# Reshaping a minibinder for nucleoside diphosphate kinase

We begin with a helical minibinder of 93 residues, resting against nucleoside diphosphate kinase.

The target sequence: MEKTFVMVKPDGVQRQLIGEILLRFERKGLQLIGAKLMKVSEETAGEHYKEHNGKPFFGELVDFITSGPVFAMVWEGEDAIAVARQLIGKTNPKEALPGTIRGDFGMFVGKNIIHGSDSPESAAREINLFFKEDELVEDEKLMNQWIY

The starting design: SAVNFYSLEALKAAFTARLAELEALVDQYEAVEGAADPYTILLRKYIQDYREAFDEEMILDIVYNNLRKRVVEVEEDLAAARRGLPHSARRRR

Predicted complex (target, then binder):
């Protein structure tokens, strides 16, 4: 089973979309492994965007992700990274299909609600950055025999 | 105030236009201050950083807003340089 990192960004939290997003991921059959409402520290934001350190826009990246609370999550399931990104929809909300989070609720690229990891490497790095081991809860999902 | 775009294609088009504008301004600044000027060198690095960020769609709107402000700042710095006055980045950082 694959784990992925999913984060409701400050705009998505302000728009009160956390519950809707949780519902869609659970109905798809992904297992929630960790979740927390948090304010991202400047240190954590800097580490998240560290490859942009020294670029002219680095400060704005840090300012955005620290501008308000985020809802960080870890989801588990077969092909969870790709499945989560399908639930999220295309980066441009107006090009995202109806039934996706961005397609249903997004209007602008700059307010696109939610982040999902794009690779196993980025998922592992983002999970480790945002969650401690004791904040992740794995349990048997008996429903898997009905999903897979 | 940040500029919001209703399509990725519109954002990419605006980004491309602003980056071309910035490059033209930096060419003019270089003509006044020289290629070895520390601020000219910094601005050339920034142009490359903006160019590399073009394909990073998840952050492109944030990068675009920084680029837009950079164009305005460099316009002011070019005008100051033509009058023999210091640029903004030297005064702030």
């Amino acid at each position: 089973m694959e784990k992925t990192f999913v984060m409701v960004k400050p705009d998505g939290v302000q728009r009160q979309l956390i519950g809707e997003i949780l519902l869609r991921f659970e109905r798809k059959g992904l297992q929630l492994i960790g979740a927390k409402l948090m304010k991202v520290s400047e240190e954590t934001a800097g580490e998240h965007y560290k490859e942009h350190n020294g670029k002219p826009f680095f400060g704005e990246l840090v300012d955005f992700i620290t501008s308000g609370p985020v809802f960080a999550m870890v989801w588990e399931g077969e092909d969870a990274i790709a499945v989560a990104r399908q639930l999220i929809g295309k980066t441009n909300p107006k090009e995202a299909l109806p039934g996706t989070i961005r397609g249903d609720f997004g209007m602008f690229v700059g307010k696109n609600i939610i982040h999902g990891s794009d690779s196993p490497e980025s998922a592992a790095r983002e999970i480790n950055l945002f969650f401690k081991e004791d904040e992740l809860v794995e349990d048997e999902k008996l429903m898997n025999q009905w999903i897979y | 105030s940040a500029v919001n775009f209703y399509s990725l294609e519109a954002l990419k088009a605006a980004f491309t236009a602003r980056l071309a504008e910035l490059e033209a301004l930096v060419d003019q600044y270089e003509a006044v201050e020289g290629a070895a000027d520390p601020y000219t060198i910094l601005l050339r690095k920034y142009i490359q950083d903006y160019r590399e960020a073009f394909d990073e769609e998840m952050i492109l709107d944030i990068v675009y807003n920084n680029l837009r402000k950079r164009v305005v700042e460099v316009e002011e710095d070019l005008a100051a340089a033509r009058r023999g006055l210091p640029h903004s980045a030297r005064r702030r950082r």

The binder's second and third helices cradle the target's P56 and F57 and reach its E60, L61 and F64. The loop between them lies near the target's H52 and T91. Every structure and binding effect we discuss is computed, and none is measured.

Each step mutates the parent sequence, meaning the best design so far. Mutations always refer to the binder.

## 1. E52D

E52, in the binder's second helix, only grazes the target's K55. Shortening it to aspartate is expected to help, and D52 enters the parent sequence. The new residue has no lasting contact with the target, so the contacts leave this gain unexplained.

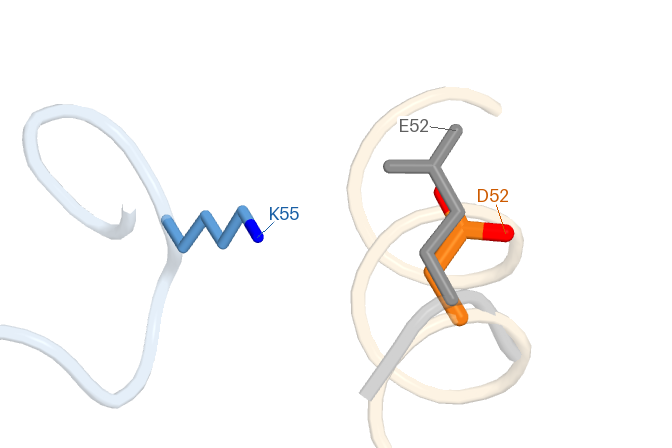
E52D beside the target's K55, with the old side chain gray, the new one orange and target residues blue. Throughout, dashed lines are the polar contacts of just the one model drawn; a bond that most other predictions lack is treated as absent in the text.

## 2. L8Q and Y50I

L8, in the first helix, leans on the target's N92, while Y50, in the second, covers its P56 and F57. Replacing both is expected to hurt badly, and we discard the pair. The variant cannot be placed reliably on the target. Losing nonpolar surface at two sites may be responsible.

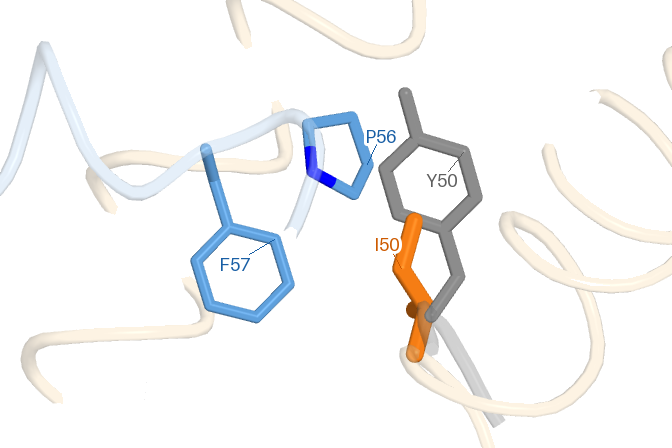
Y50I with the target's P56 and F57, the variant overlaid on the earlier design's pose.

## 3. V63L and N66P

In the third helix, V63 touches the target's F57. N66 meets its F57 and E60, hydrogen bonding to E60 and the P56 backbone. These mutations are expected to hurt greatly, so the parent sequence stays. Both new residues still reach F57, but the hydrogen bonds vanish, the binder shifts, and its D61 leaves the target's F108. Proline probably distorts the helix, though leucine may contribute.

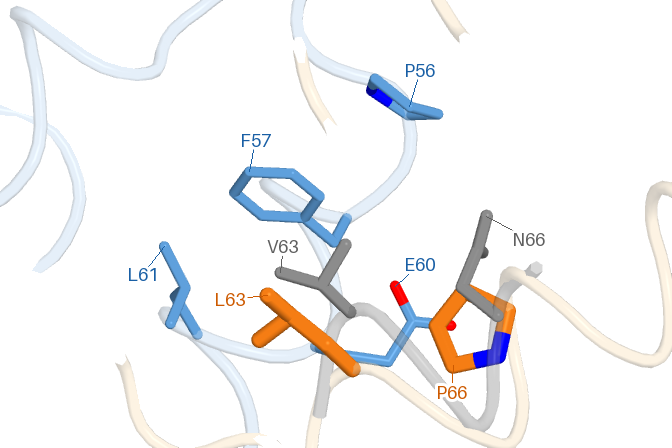
N66P and V63L with the target's P56, F57, E60 and L61.

## 4. N4H and M58H

Both positions lie in loops: N4 has no persistent partner, and M58 rests against the target's T91. The two histidines are expected to help, and we keep them. H4 remains unengaged, while H58 brushes the target's T91, V109, G110 and N112. A more polar residue may suit that spot, but such faint contacts settle little.

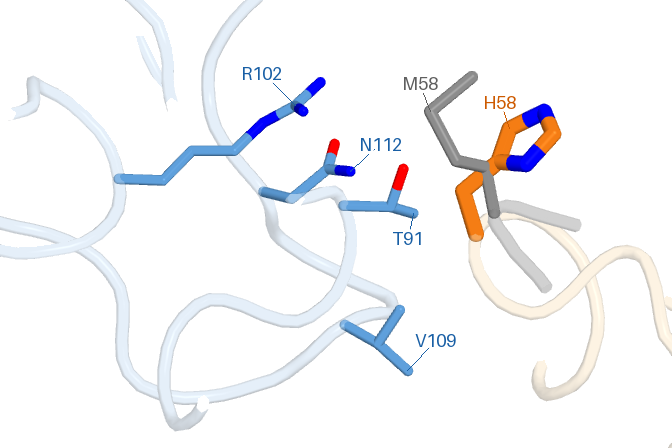
M58H among the target's T91, R102, V109 and N112.

## 5. L8M and D49Q

L8 now touches the target's N92 and V109, and D49, in the second helix, lies against its K55 and P56. We drop this pair, which is expected to hurt considerably. M8 retains only V109. Q49 keeps its neighbours but lacks the negative charge that may complement K55. The binder's K45 also loses its hydrogen bond to the target's G54 backbone, and the binder's D61 parts from the target's F108.

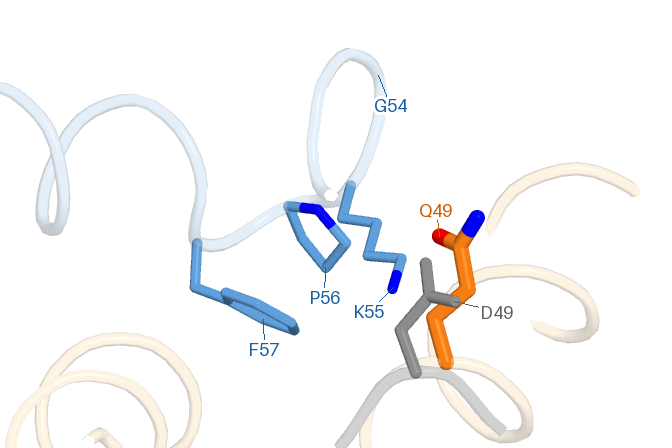
D49Q near the target's G54, K55, P56 and F57.

## 6. Y50E

Here we change only Y50, the ring spanning the target's P56 and F57. Glutamate is expected to hurt severely, so tyrosine stays. E50 touches P56 but loses F57, although the binder's N66 gains contact with P56. A charged side chain is probably a poor replacement for an aromatic face against these nonpolar rings.

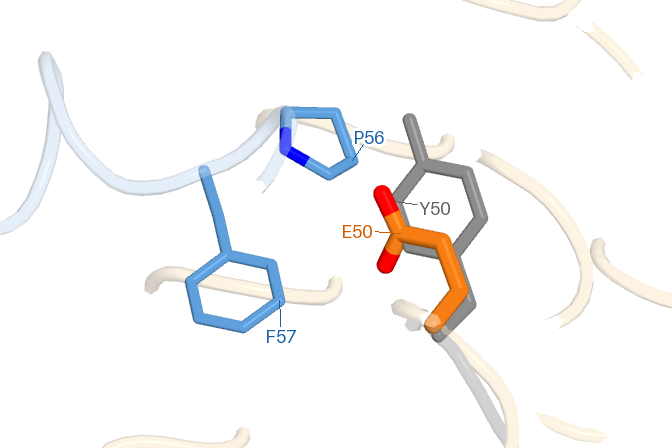
Y50E beside the target's P56 and F57.

## 7. Y46L and I59L

Y46, in the second helix, contacts the target's P56, and I59, in the following loop, contacts its L61. Making both leucine is expected to hurt, and neither is kept. Those contacts survive, but the binder's E56 loses a hydrogen bond to the target's H52. Side-chain shape may matter here, beyond simply being hydrophobic.

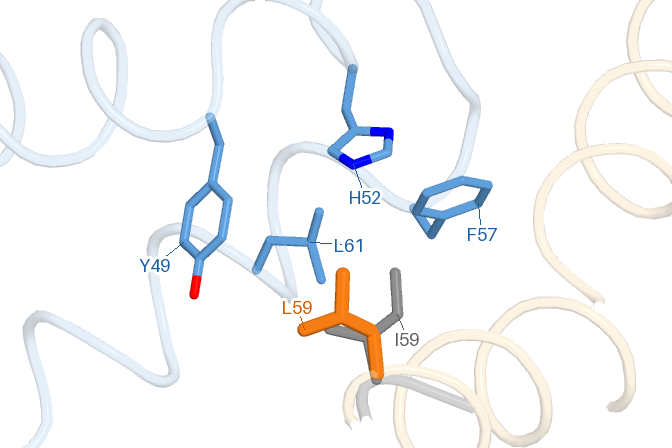
I59L with the target's Y49, H52, F57 and L61.

## 8. Y50V and N66W

Y50 covers the target's P56 and F57, next to where N66 bonds with its P56 backbone and E60. This combination is expected to hurt, leaving the parent sequence unchanged. V50 hardly reaches either ring. W66 lies against all three residues and keeps the backbone bond, but loses the bond to E60. Valine's short reach is a plausible cause, though the mutations are not separated.

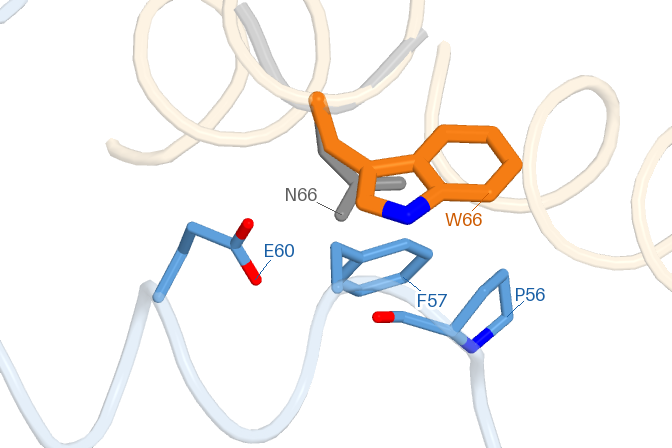
N66W against the target's P56, F57 and E60.

## 9. L8N

We return to L8, which sits against the target's N92 and V109. Asparagine alone is expected to hurt, and we retain leucine. N8 only skims both partners, suggesting that a smaller, polar side chain fills this space poorly.

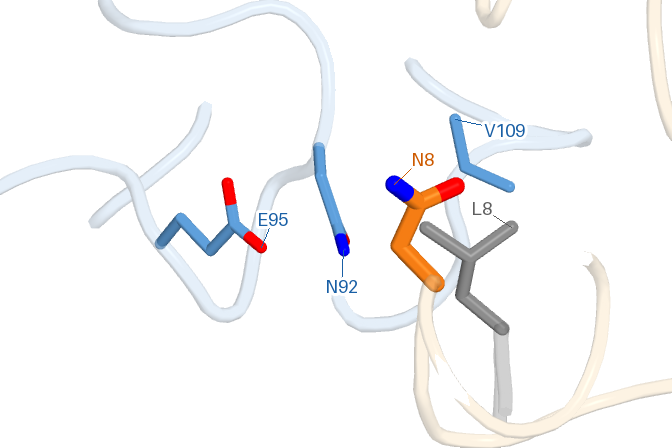
L8N near the target's N92, E95 and V109.

## 10. F5L and L11F

F5, in the opening loop, and L11, in the first helix, both touch the target's F108. Swapping their side chains is expected to hurt, so we set the swap aside. L5 makes only glancing contact with the target's F108 and V109, while F11 engages both. The binder's H4, D61 and N66 also gain contacts, which apparently fail to compensate for moving the ring.

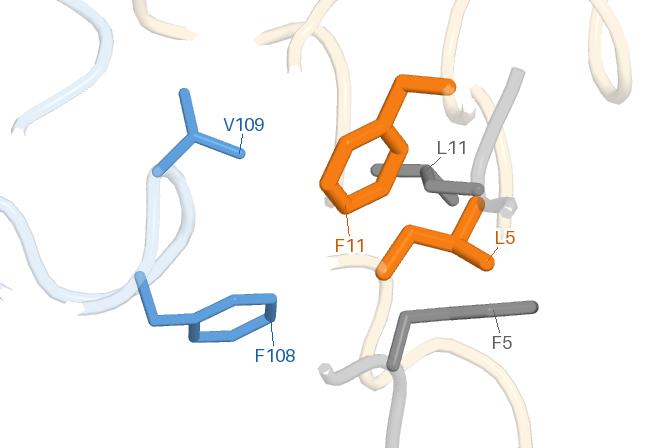
L11F and F5L with the target's F108 and V109.

## 11. L8H

Now histidine replaces L8 against the target's N92 and V109. We reject it, since it is expected to hurt. H8 keeps N92 but loses V109. The binder's F5 slips off the target's F108, while the binder's D61 reaches the target's G110. Leucine seems to bridge its partners better than any substitute tried.

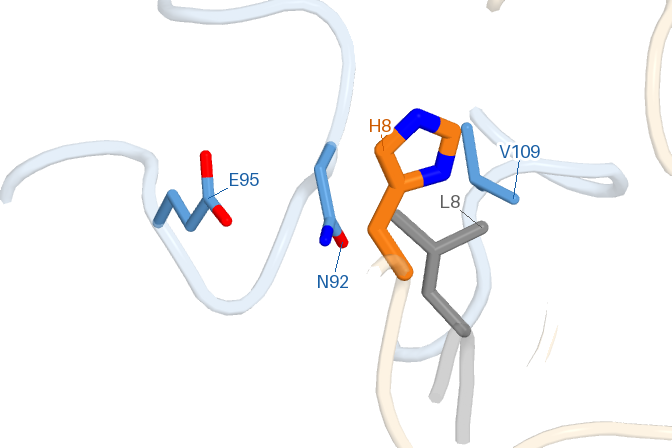
L8H near the target's N92, E95 and V109.

## 12. E57L

E57, in the loop after the second helix, lightly touches the target's V109. Leucine here is expected to hurt a great deal and is not adopted. No dependable binding arrangement emerges. The original faint contact cannot explain this; perhaps glutamate supports the loop's shape or charge balance.

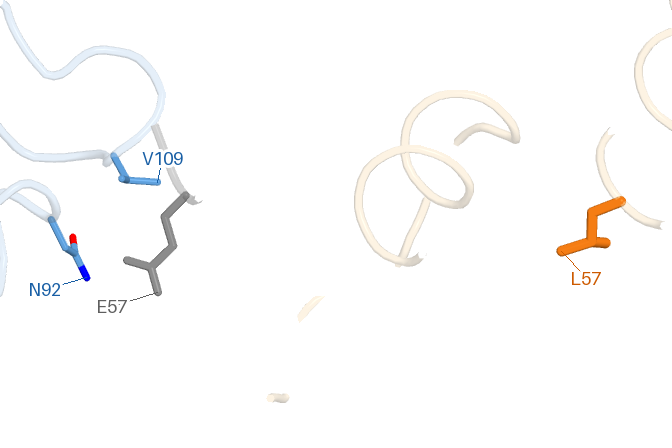
E57L with the target's N92 and V109, the variant overlaid on the earlier design's pose.

## 13. H58E and R70T

H58 brushes the target's T91, V109, G110 and N112, while R70, in the third helix, grazes its P56. Together the mutations are expected to help, and both join the parent sequence. E58 rests on the target's T91, hydrogen bonds to its N112 and forms a salt bridge with its R102. T70 has no regular contact, but the binder's N66 gains the target's P56, and the binder's K69 pairs with the target's E60. Matching the charge of R102 is a likely contributor, although R70T may share the credit.

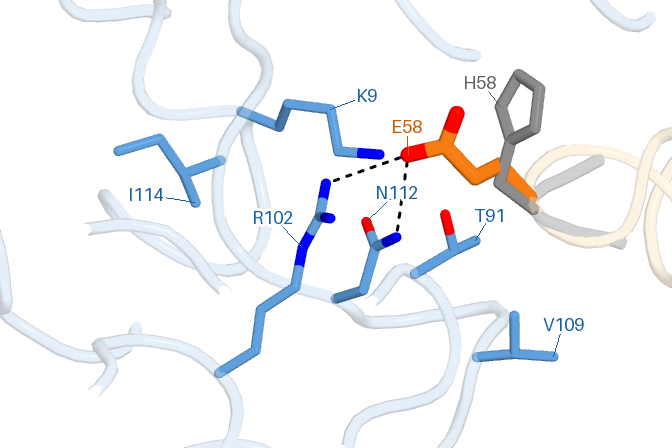
H58E among the target's K9, T91, R102, V109, N112 and I114.

## 14. A2P and N66K

A2, in the opening loop, has no stable partner. N66 touches the target's P56, F57 and E60, hydrogen bonding to the P56 backbone and E60. We carry this pair forward, as it is expected to help. K66 keeps those neighbours and trades the hydrogen bonds for a salt bridge with E60.

P2 stays unengaged, but its loop rearranges. The binder's H4 and Y6 meet the target's F108 and M107, respectively. The binder's F5 gives up F108 for a backbone hydrogen bond with the target's V109. Meanwhile, the binder's Y6 loses a backbone bond to the target's K94, and its L8 leaves V109. Either charge pairing or the reshaped loop could explain the gain.

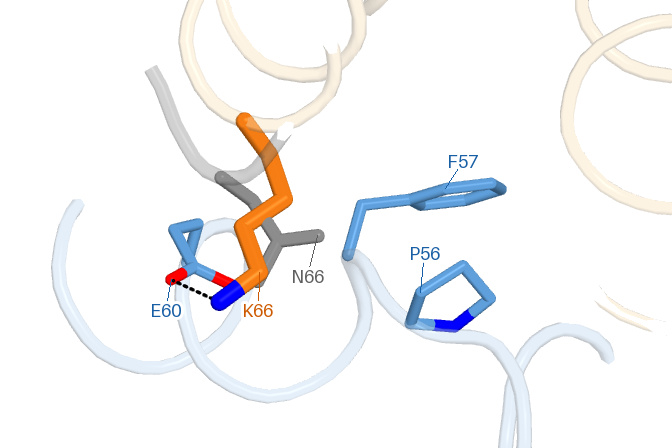
N66K with the target's P56, F57 and E60.

## 15. E56V and E58L

In the binder's loop, E56 sits near the target's similarly charged E51, and E58 bonds with its T91, N112 and R102. Making both hydrophobic is expected to hurt sharply, so the glutamates stay. V56 has no consistent contact, and L58 merely skims the target's K9 and H115. The binder's F5 and Y6 also lose their hold on the target's M107 to V109. Losing the polar network probably outweighs any relief from repulsion.

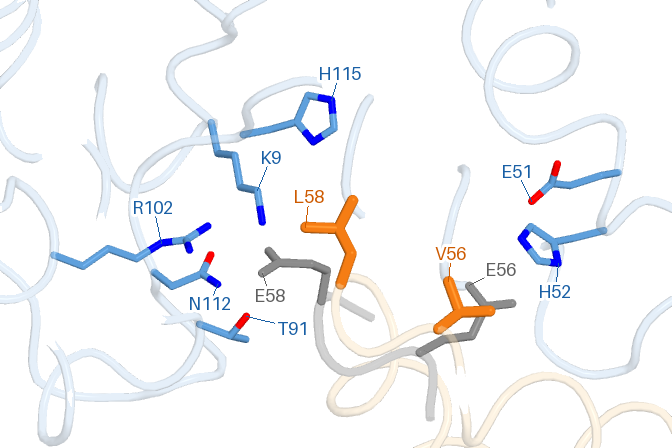
E58L and E56V with the target's K9, E51, H52, T91, R102, N112 and H115.

## What this target wants

The best design comes from step 14 and carries A2P, N4H, E52D, M58E, N66K and R70T. It is predicted to bind far better than the starting design, with a confidently modelled interface.

Its sequence: SPVHFYSLEALKAAFTARLAELEALVDQYEAVEGAADPYTILLRKYIQDYRDAFDEEEILDIVYNKLRKTVVEVEEDLAAARRGLPHSARRRR

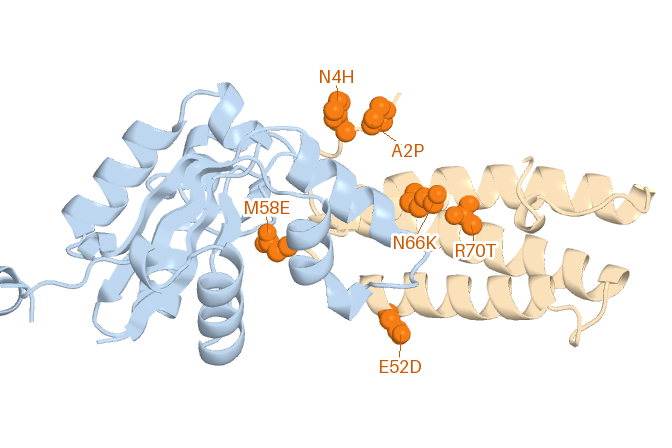
The final complex, with the target pale blue, the binder pale orange and side chains that differ from the start shown as orange spheres.

The predictions favor a nonpolar cover over the target's P56 and F57, supplied by the binder's Y46, Y50, A53 and V63. The clearest evidence supports an aromatic ring at position 50. Beside this cover, the binder's I59 and I62 meet the target's L61. A second patch sets the binder's residues 4 to 6 and L11 along the target's M107 to V109, with leucine preferred at binder position 8, against the target's N92.

Around these patches, the predictions favor complementary charges: the binder's E58 for the target's R102, and the binder's K66 for the target's E60, though each arrives alongside another mutation. They also favor keeping the binder's D49 and E57, and the shorter aspartate at 52. They disfavor smaller or charged replacements for the binder's Y50, polar residues at 8, leucine at 57 and, less certainly, proline within the third helix or hydrophobic replacements for the loop's E56 and E58.